# Nanobody substitutions against a cyclo-malto-dextrinase C-terminal domain-containing protein

A methionine lies among the isoleucines, valines and tyrosines of a β-strand surface bordered by charged residues. This is the site on the target, a cyclo-malto-dextrinase C-terminal domain-containing protein from Bacteroidota, and the binder is a 120-residue nanobody. All structures and outcomes here are computed predictions, untested by experiment.

Target sequence: MKHYVLQKGVYVYERYLDNKNILVFMNGTSNDVEINLDRYAESIKNRQSGKDVISGRTVSLDNTLKLSPKEILILE

Starting nanobody: QVQLVESGGGLVQPGGSLRLSCAASGFTISNNLMSWVRQAPGEGFEWVSSILRDGLVLDGDSAKGRFTTSRDDAKNTLYLQMSNLQPEDTGVYYCATVHLRNDRNRYYSWGQGTQVTVSS

This is the structural model for those sequences.
């Protein structure tokens, strides 16, 4: 499992489970946050997209990811 | 109305254990992603764990090896069994979920939190 601490209260986790690469994003702040994905580990940057486990929708990972206050986003 | 009520916090000595509960009403927890998060004084929120609809548990660094997340679908209750607690684990522990109103709209629900204090 890889853990990225982007800034105080903003976290990105990468976890490998059974041939799945799962990403967890947490904005633990009270502000909107925009994460520049070009700055992170090669596996995140090269992935292009992930499937939101809640909605089933595809979320793009090509440049930036916006997170609302207190948002927890899990992509598989 | 959606409601999440945490309980089970308290004062414990280092090395001790606590089981936190989050009683949910107004929705079925097995149909939703459920998460534990915590906040130490003066800090942002830290993700502790999540349990997916299919029952898969994802643990954050703070939970790995020490905390176990589970749910009881019949009681509509989420649990966090914490062991080997240390002063760094002190904080308010919240359960949280996200709801879809429709394909594009999400609403986040958090409980009021339960205080965990680890001190000698």
């Amino acid at each position: 499992m890889k853990h990225y601490v982007l800034q105080k209260g903003v976290y990105v986790y990468e976890r490998y489970l059974d041939n799945k690469n799962i990403l967890v994003f947490m904005n633990g702040t009270s502000n909107d946050v925009e994460i520049n994905l070009d700055r992170y580990a090669e596996s995140i940057k090269n992935r292009q997209s992930g499937k939101d486990v809640i909605s089933g929708r595809t979320v793009s990972l090509d440049n930036t990811l916006k997170l609302s206050p207190k948002e927890i986003l899990i992509l598989e | 109305q959606v409601q999440l009520v945490e309980s089970g916090g308290g004062l414990v000595q280092p090395g001790g254990s606590l089981r936190l509960s989050c009683a949910a009403s107004g929705f079925t927890i097995s149909n939703n992603l459920m998460s534990w998060v915590r906040q130490a004084p003066g800090e942002g929120f830290e993700w502790v764990s999540s349990i997916l609809r299919d029952g898969l548990v994802l643990d954050g660094d703070s939970a790995k090896g020490r905390f176990t997340t589970s749910r009881d679908d019949a009681k509509n209750t989420l649990y966090l069994q914490m062991s080997n607690l240390q002063p760094e684990d002190t904080g308010v522990y919240y359960c949280a979920t996200v709801h879809l109103r429709n394909d594009r709209n999400r609403y986040y629900s958090w409980g009021q939190g339960t205080q965990v204090t680890v001190s000698s």

Numbering is sequential along each chain, with no antibody scheme applied. At the start, binder framework residues W47 and W110 rest against target M26, while binder L33 in CDR1 covers target I54 and I74. Each trial modifies the best design so far, called the parent sequence.

## Trial 1

V98->T + L100->K versus the parent sequence: in predicted binding, advantage to the variant. In CDR3, V98 and L100 both lean on target I54, whereas T98 only grazes target I72 and K100 has no lasting partner. The framework contacts also shift, with binder V37 reaching target M26, and F45 and W47 gaining backbone hydrogen bonds to target Y11 and Y13. This reseating may explain the gain, though neither substitution is isolated. Both are carried forward.

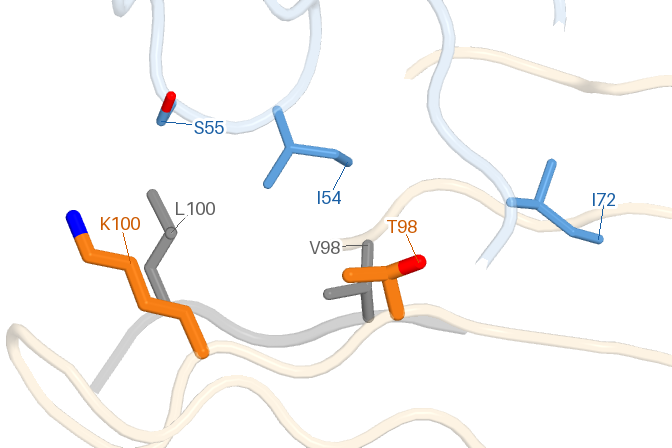
L100->K and V98->T beside target I54, S55 and I72, with old side chains gray, new ones orange and target residues blue. Only one of the repeated predictions is pictured each time, with dashes for its possible hydrogen bonds; only those that persist from model to model count as bonds in the text.

## Trial 2

In the L33->F + S50->G + Y108->A variant, the modelled interaction is weakened. Binder F33 trades target I54 for I72, and G50 in CDR2 loses a faint contact with target I74. In CDR3, A108 keeps target K70 but gives up the tyrosine's contacts with S68 and E71, including a hydrogen bond. Any of these could contribute, and the parent sequence stands.

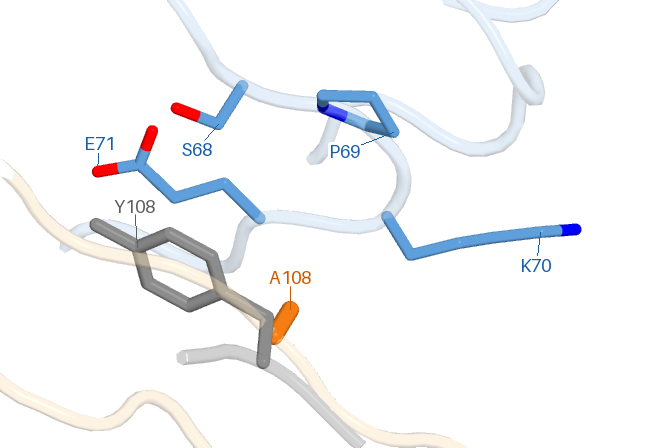
Y108->A with target S68, P69, K70 and E71.

## Trial 3

Calculations indicate that L52->Y + R104->G strongly disfavors complex formation. The variant cannot be placed reliably on the target. In the parent sequence, L52 in CDR2 only brushes target V53 and R104 in CDR3 has no stable contact, so lost contacts do not explain the drop. The pair is discarded.

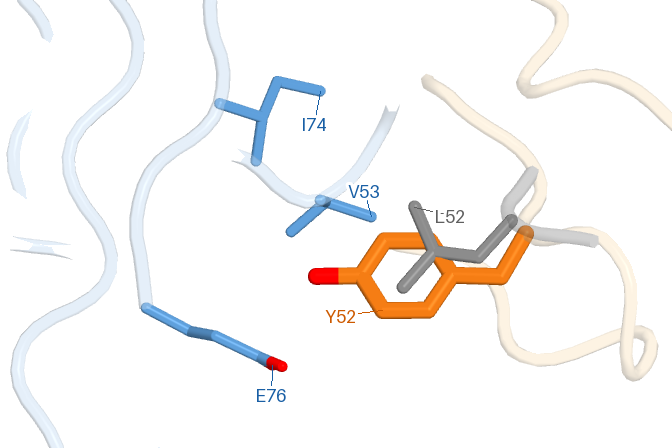
L52->Y with target V53, I74 and E76.

## Trial 4

The thing to know about R104->G is that it leaves the predicted interaction about the same. Neither arginine nor glycine engages the target steadily, although binder L52 settles against target V53. This points to Y52, alone or together with G104, as the difficulty in trial 3, at least in that sequence background. The parent sequence is unchanged.

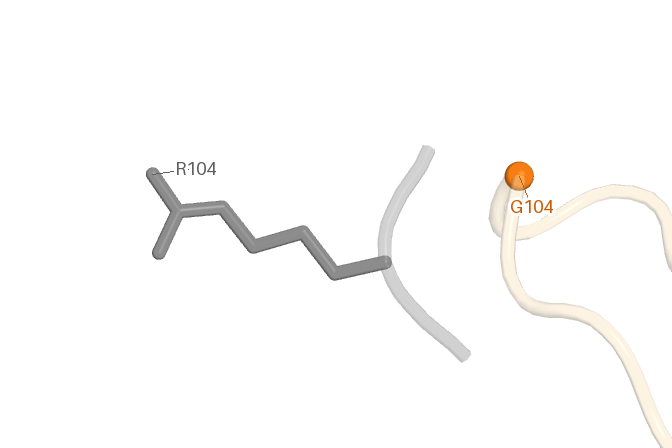
R104->G, with the old binder laid onto the new pose and no target residue close enough to draw.

## Trial 5

Upon L52->F + A96->M + R106->L, the complex is predicted to form far less readily. No dependable pose emerges. Beforehand, binder L52 and A96 skim target V53 and I72 respectively, and R106 in CDR3 sits near the like charge of target R57. Added bulk or the lost arginine may outweigh any relief from that repulsion, but the effects cannot be separated. None is kept.

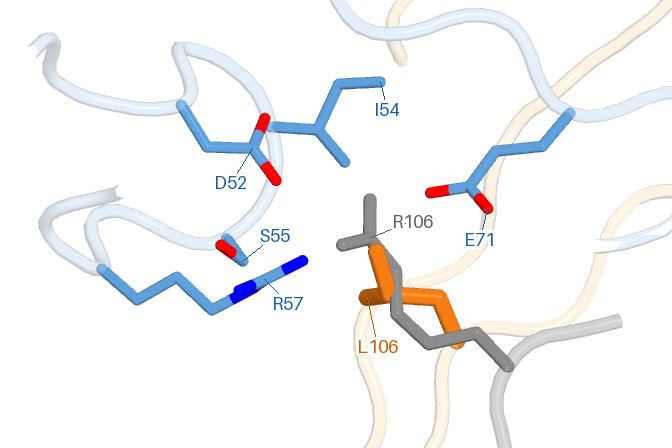
R106->L with target D52, I54, S55, R57 and E71.

## Trial 6

With R106->K on the binder, predicted affinity roughly matches that of the parent sequence. Where arginine lies close to target R57, lysine forms a salt bridge with target D52. The two positive side chains appear interchangeable here, despite the more attractive pairing. R106 stays.

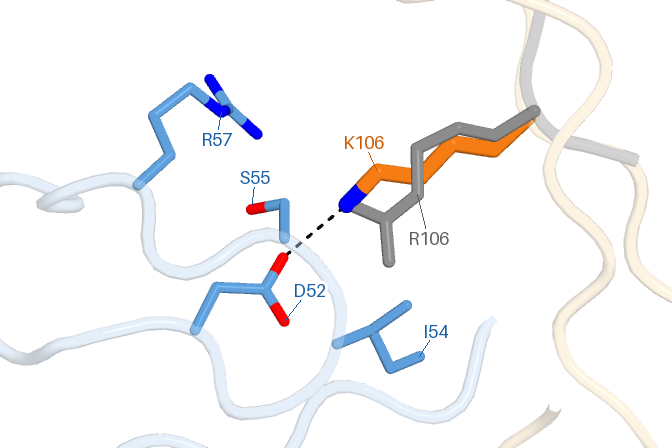
R106->K with target D52, I54, S55 and R57.

## Trial 7

Y108->D versus the parent sequence: in computed binding, a large advantage to the parent. Binder Y108 lies along target S68, K70 and E71 and hydrogen-bonds to E71, while the aspartate variant has no trustworthy placement. A plausible cause is repulsion between the new carboxylate and target E71. The substitution is dropped.

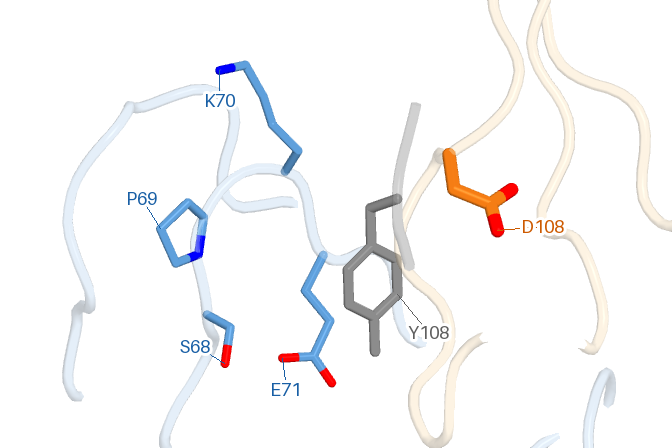
Y108->D with target S68, P69, K70 and E71.

## Trial 8

In the L33->E + L56->K + Y108->A variant, the predicted interaction is strengthened. Binder E33 still meets target I54 and I74. In CDR2, L56 hardly reaches target L17, but K56 lies against it and forms a salt bridge with target D18. Binder A108 again retains only target K70.

Lysine suits this edge of the site, offering a hydrocarbon stem to the leucine and a charged tip to the acid. That may drive the gain, but no variant tests it alone. All three substitutions enter the parent sequence.

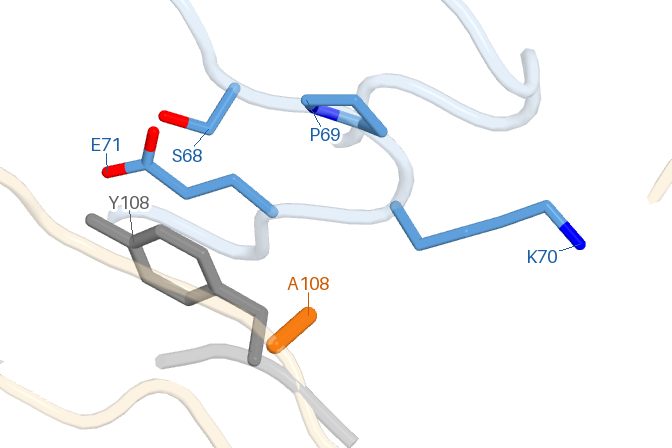
Y108->A beside target S68, P69, K70 and E71.

## Trial 9

Calculations indicate that L52->V + K56->R + V57->T is roughly neutral toward complex formation. Within CDR2, V52 keeps leucine's contact with target I74, and T57 adds a faint one with target L17. Binder R56 also rests on L17, and its salt bridge moves from target D18 to E76. Much the same chemistry is on offer, which fits the tie. The parent sequence is retained.

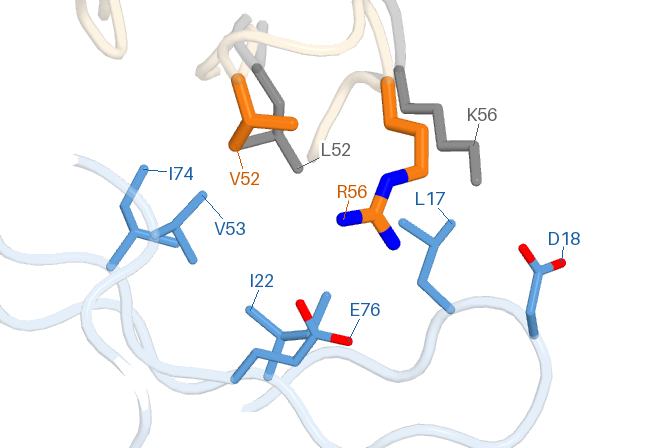
K56->R and L52->V with target L17, D18, I22, V53, I74 and E76.

## Trial 10

The main point about R106->L is that it greatly weakens the modelled interaction. In the current parent sequence, R106 has a salt bridge with target E71 and a backbone hydrogen bond to target S68. Leucine holds no steady contact. Together with the tolerated lysine of trial 6, this suggests that the position needs a positive charge for the nearby target acids. R106 remains.

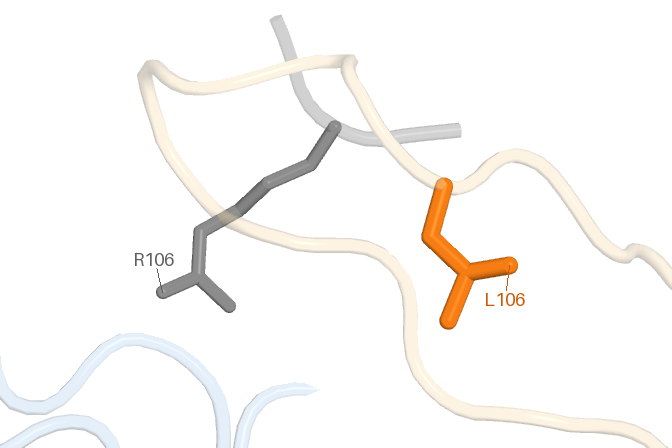
R106->L, with the old binder laid onto the new pose and no target residue near enough to show.

## Trial 11

Upon S35->L + T98->W, the complex is expected to form far less readily. The variant finds no reliable pose. In the parent sequence, S35 in CDR1 just reaches target I72, while T98 hydrogen-bonds to that residue's backbone and touches target E71. Two larger side chains may crowd this strand, and the threonine hydroxyl is lost as well. Neither is adopted.

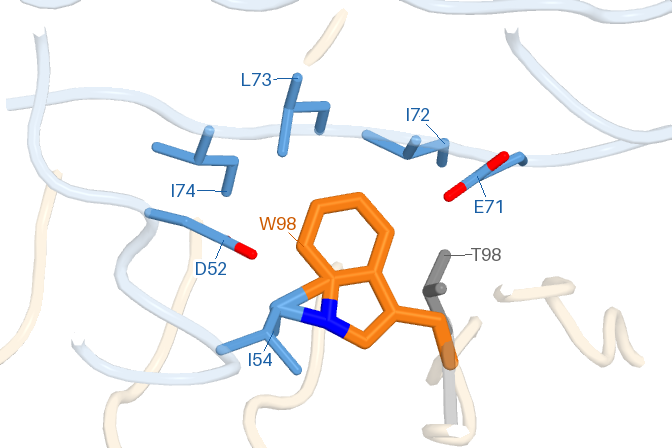
T98->W with target D52, I54, E71, I72, L73 and I74.

## Trial 12

With S50->E + R53->F on the binder, predicted affinity falls far below that of the parent sequence. Both original CDR2 residues make light contacts, S50 with target I74 and R53 with target V53 and I54. The variant's placement is too uncertain to interpret. Burying a glutamate against hydrophobic residues could be costly, though the phenylalanine may also contribute. Both are set aside.

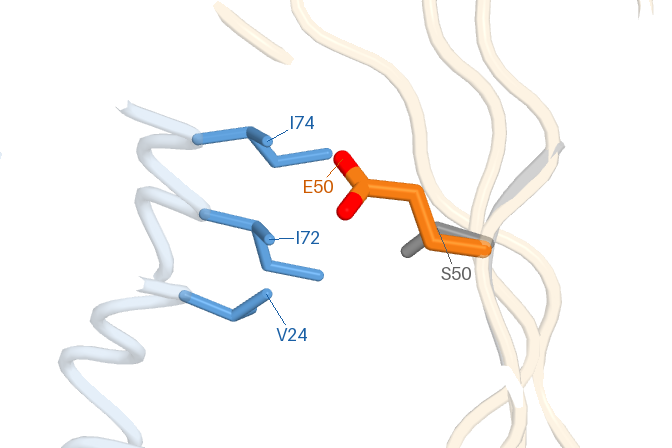
S50->E, with the variant laid onto the earlier design's pose, near target V24, I72 and I74.

## Trial 13

S35->Y + D59->Y versus the parent sequence: predicted binding favors the parent by a wide margin. Binder S35 lightly contacts target I72, and D59 in CDR2 makes a backbone hydrogen bond to target R15. With the tyrosines, no convincing complex appears. As in trial 11, space at position 35 may be limited, but both trials include a second substitution. The parent sequence stands.

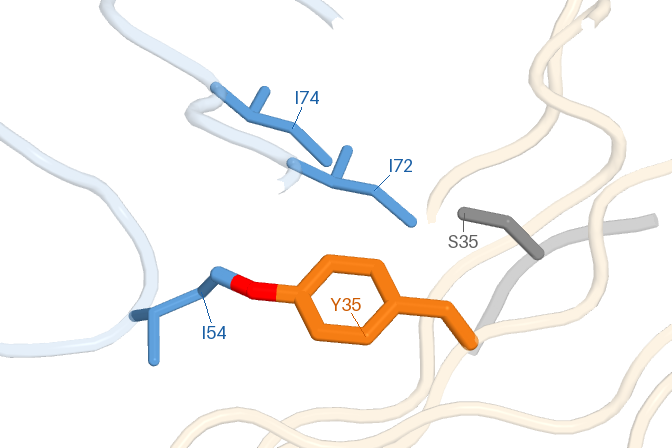
S35->Y with target I54, I72 and I74.

## Trial 14

In the E33->L variant, the computed interaction is strengthened. The restored leucine keeps target I54 and I74 and adds I72. Binder F45, L58 and W110 regain contacts with target Y11, I74 and M26 respectively, while binder L52 loosens from I74. A nonpolar side chain probably suits this isoleucine cluster better than a carboxylate, which implies that trial 8 gains despite E33. L33 is carried forward.

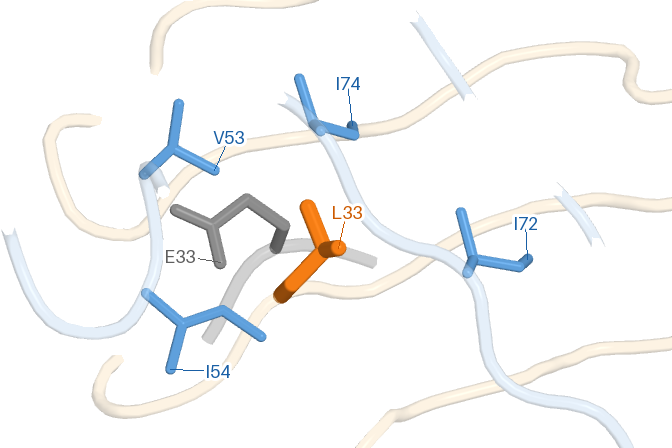
E33->L with target V53, I54, I72 and I74.

## Trial 15

Calculations indicate that L58->M + A108->W disfavors complex formation. In CDR2, M58 touches target L17, I22 and I74, just as leucine does. Binder W108 extends beyond target K70 to I54, E71 and I72, but binder T98 loses I54 and E71, and W47 loses target R15. The tryptophan may be displacing a useful neighbor, although methionine could share the cost. Neither is kept.

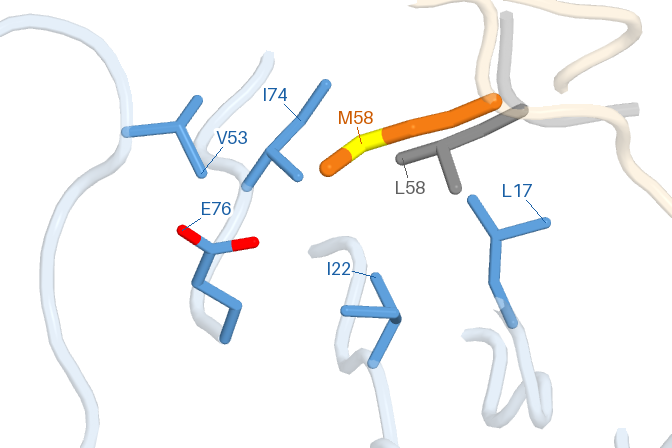
L58->M with target L17, I22, V53, I74 and E76.

## Trial 16

The thing to know about N32->G + L52->Y is that it strengthens the predicted interaction. Binder L52 only skims target V53 and I74, whereas Y52 lies against both and hydrogen-bonds to target E76. Position 32 in CDR1 has no stable contact before or after.

The same tyrosine accompanies a large loss in trial 3, so its effect appears to depend on context. G32 or the substitutions accepted since then may help accommodate the ring, but the contacts do not settle this. Both substitutions are kept.

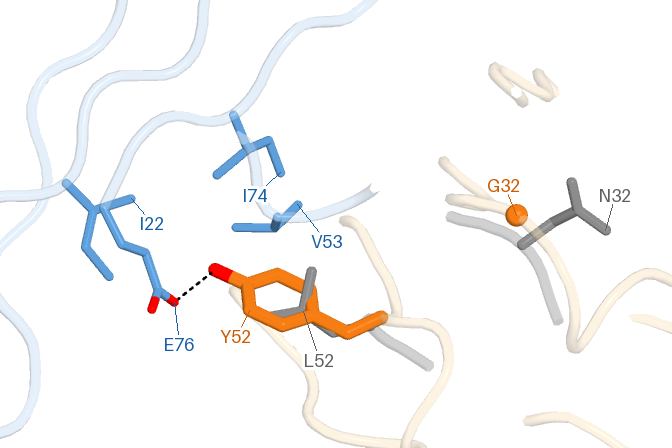
L52->Y and N32->G with target I22, V53, I74 and E76.

## The final design and what the target favors

The best design is that of trial 16, which differs from the start by N32->G + L52->Y + L56->K + V98->T + L100->K + Y108->A. Its predicted binding is far better than that of the start, and its interface is modelled with confidence.

Final nanobody: QVQLVESGGGLVQPGGSLRLSCAASGFTISNGLMSWVRQAPGEGFEWVSSIYRDGKVLDGDSAKGRFTTSRDDAKNTLYLQMSNLQPEDTGVYYCATTHKRNDRNRYASWGQGTQVTVSS

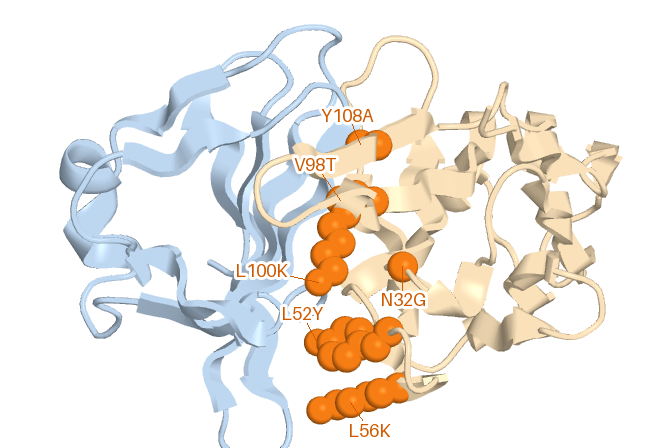
The whole final complex, with the target pale blue, the binder pale orange and side chains that differ from the start as orange spheres.

The predictions favor a hydrophobic center. Binder L33 covers target I54, I72 and I74, and binder L58 meets target I22 and I74. Framework V37, W47 and W110 surround target M26, and binder F45 lies against target Y11, although no trial varies these four. Binder T98 supplies a small polar side chain that hydrogen-bonds to the backbone of target I72.

Around that center, they favor complementary charges and hydrogen bonds. The clearest case is a positive residue at binder position 106, which finally pairs with target D52 and E71. Lysine or arginine fits position 56, reaching target D18 or E76, with E76 the final partner. Binder Y52 also reaches E76, but is favored only in the background that includes G32.

The predictions argue against an acid at binder position 33 or 108 and against leucine at 106. Less certainly, because the evidence comes from combined substitutions, they disfavor bulky side chains at 35, 96 and 98, glutamate at 50 and tryptophan at 108.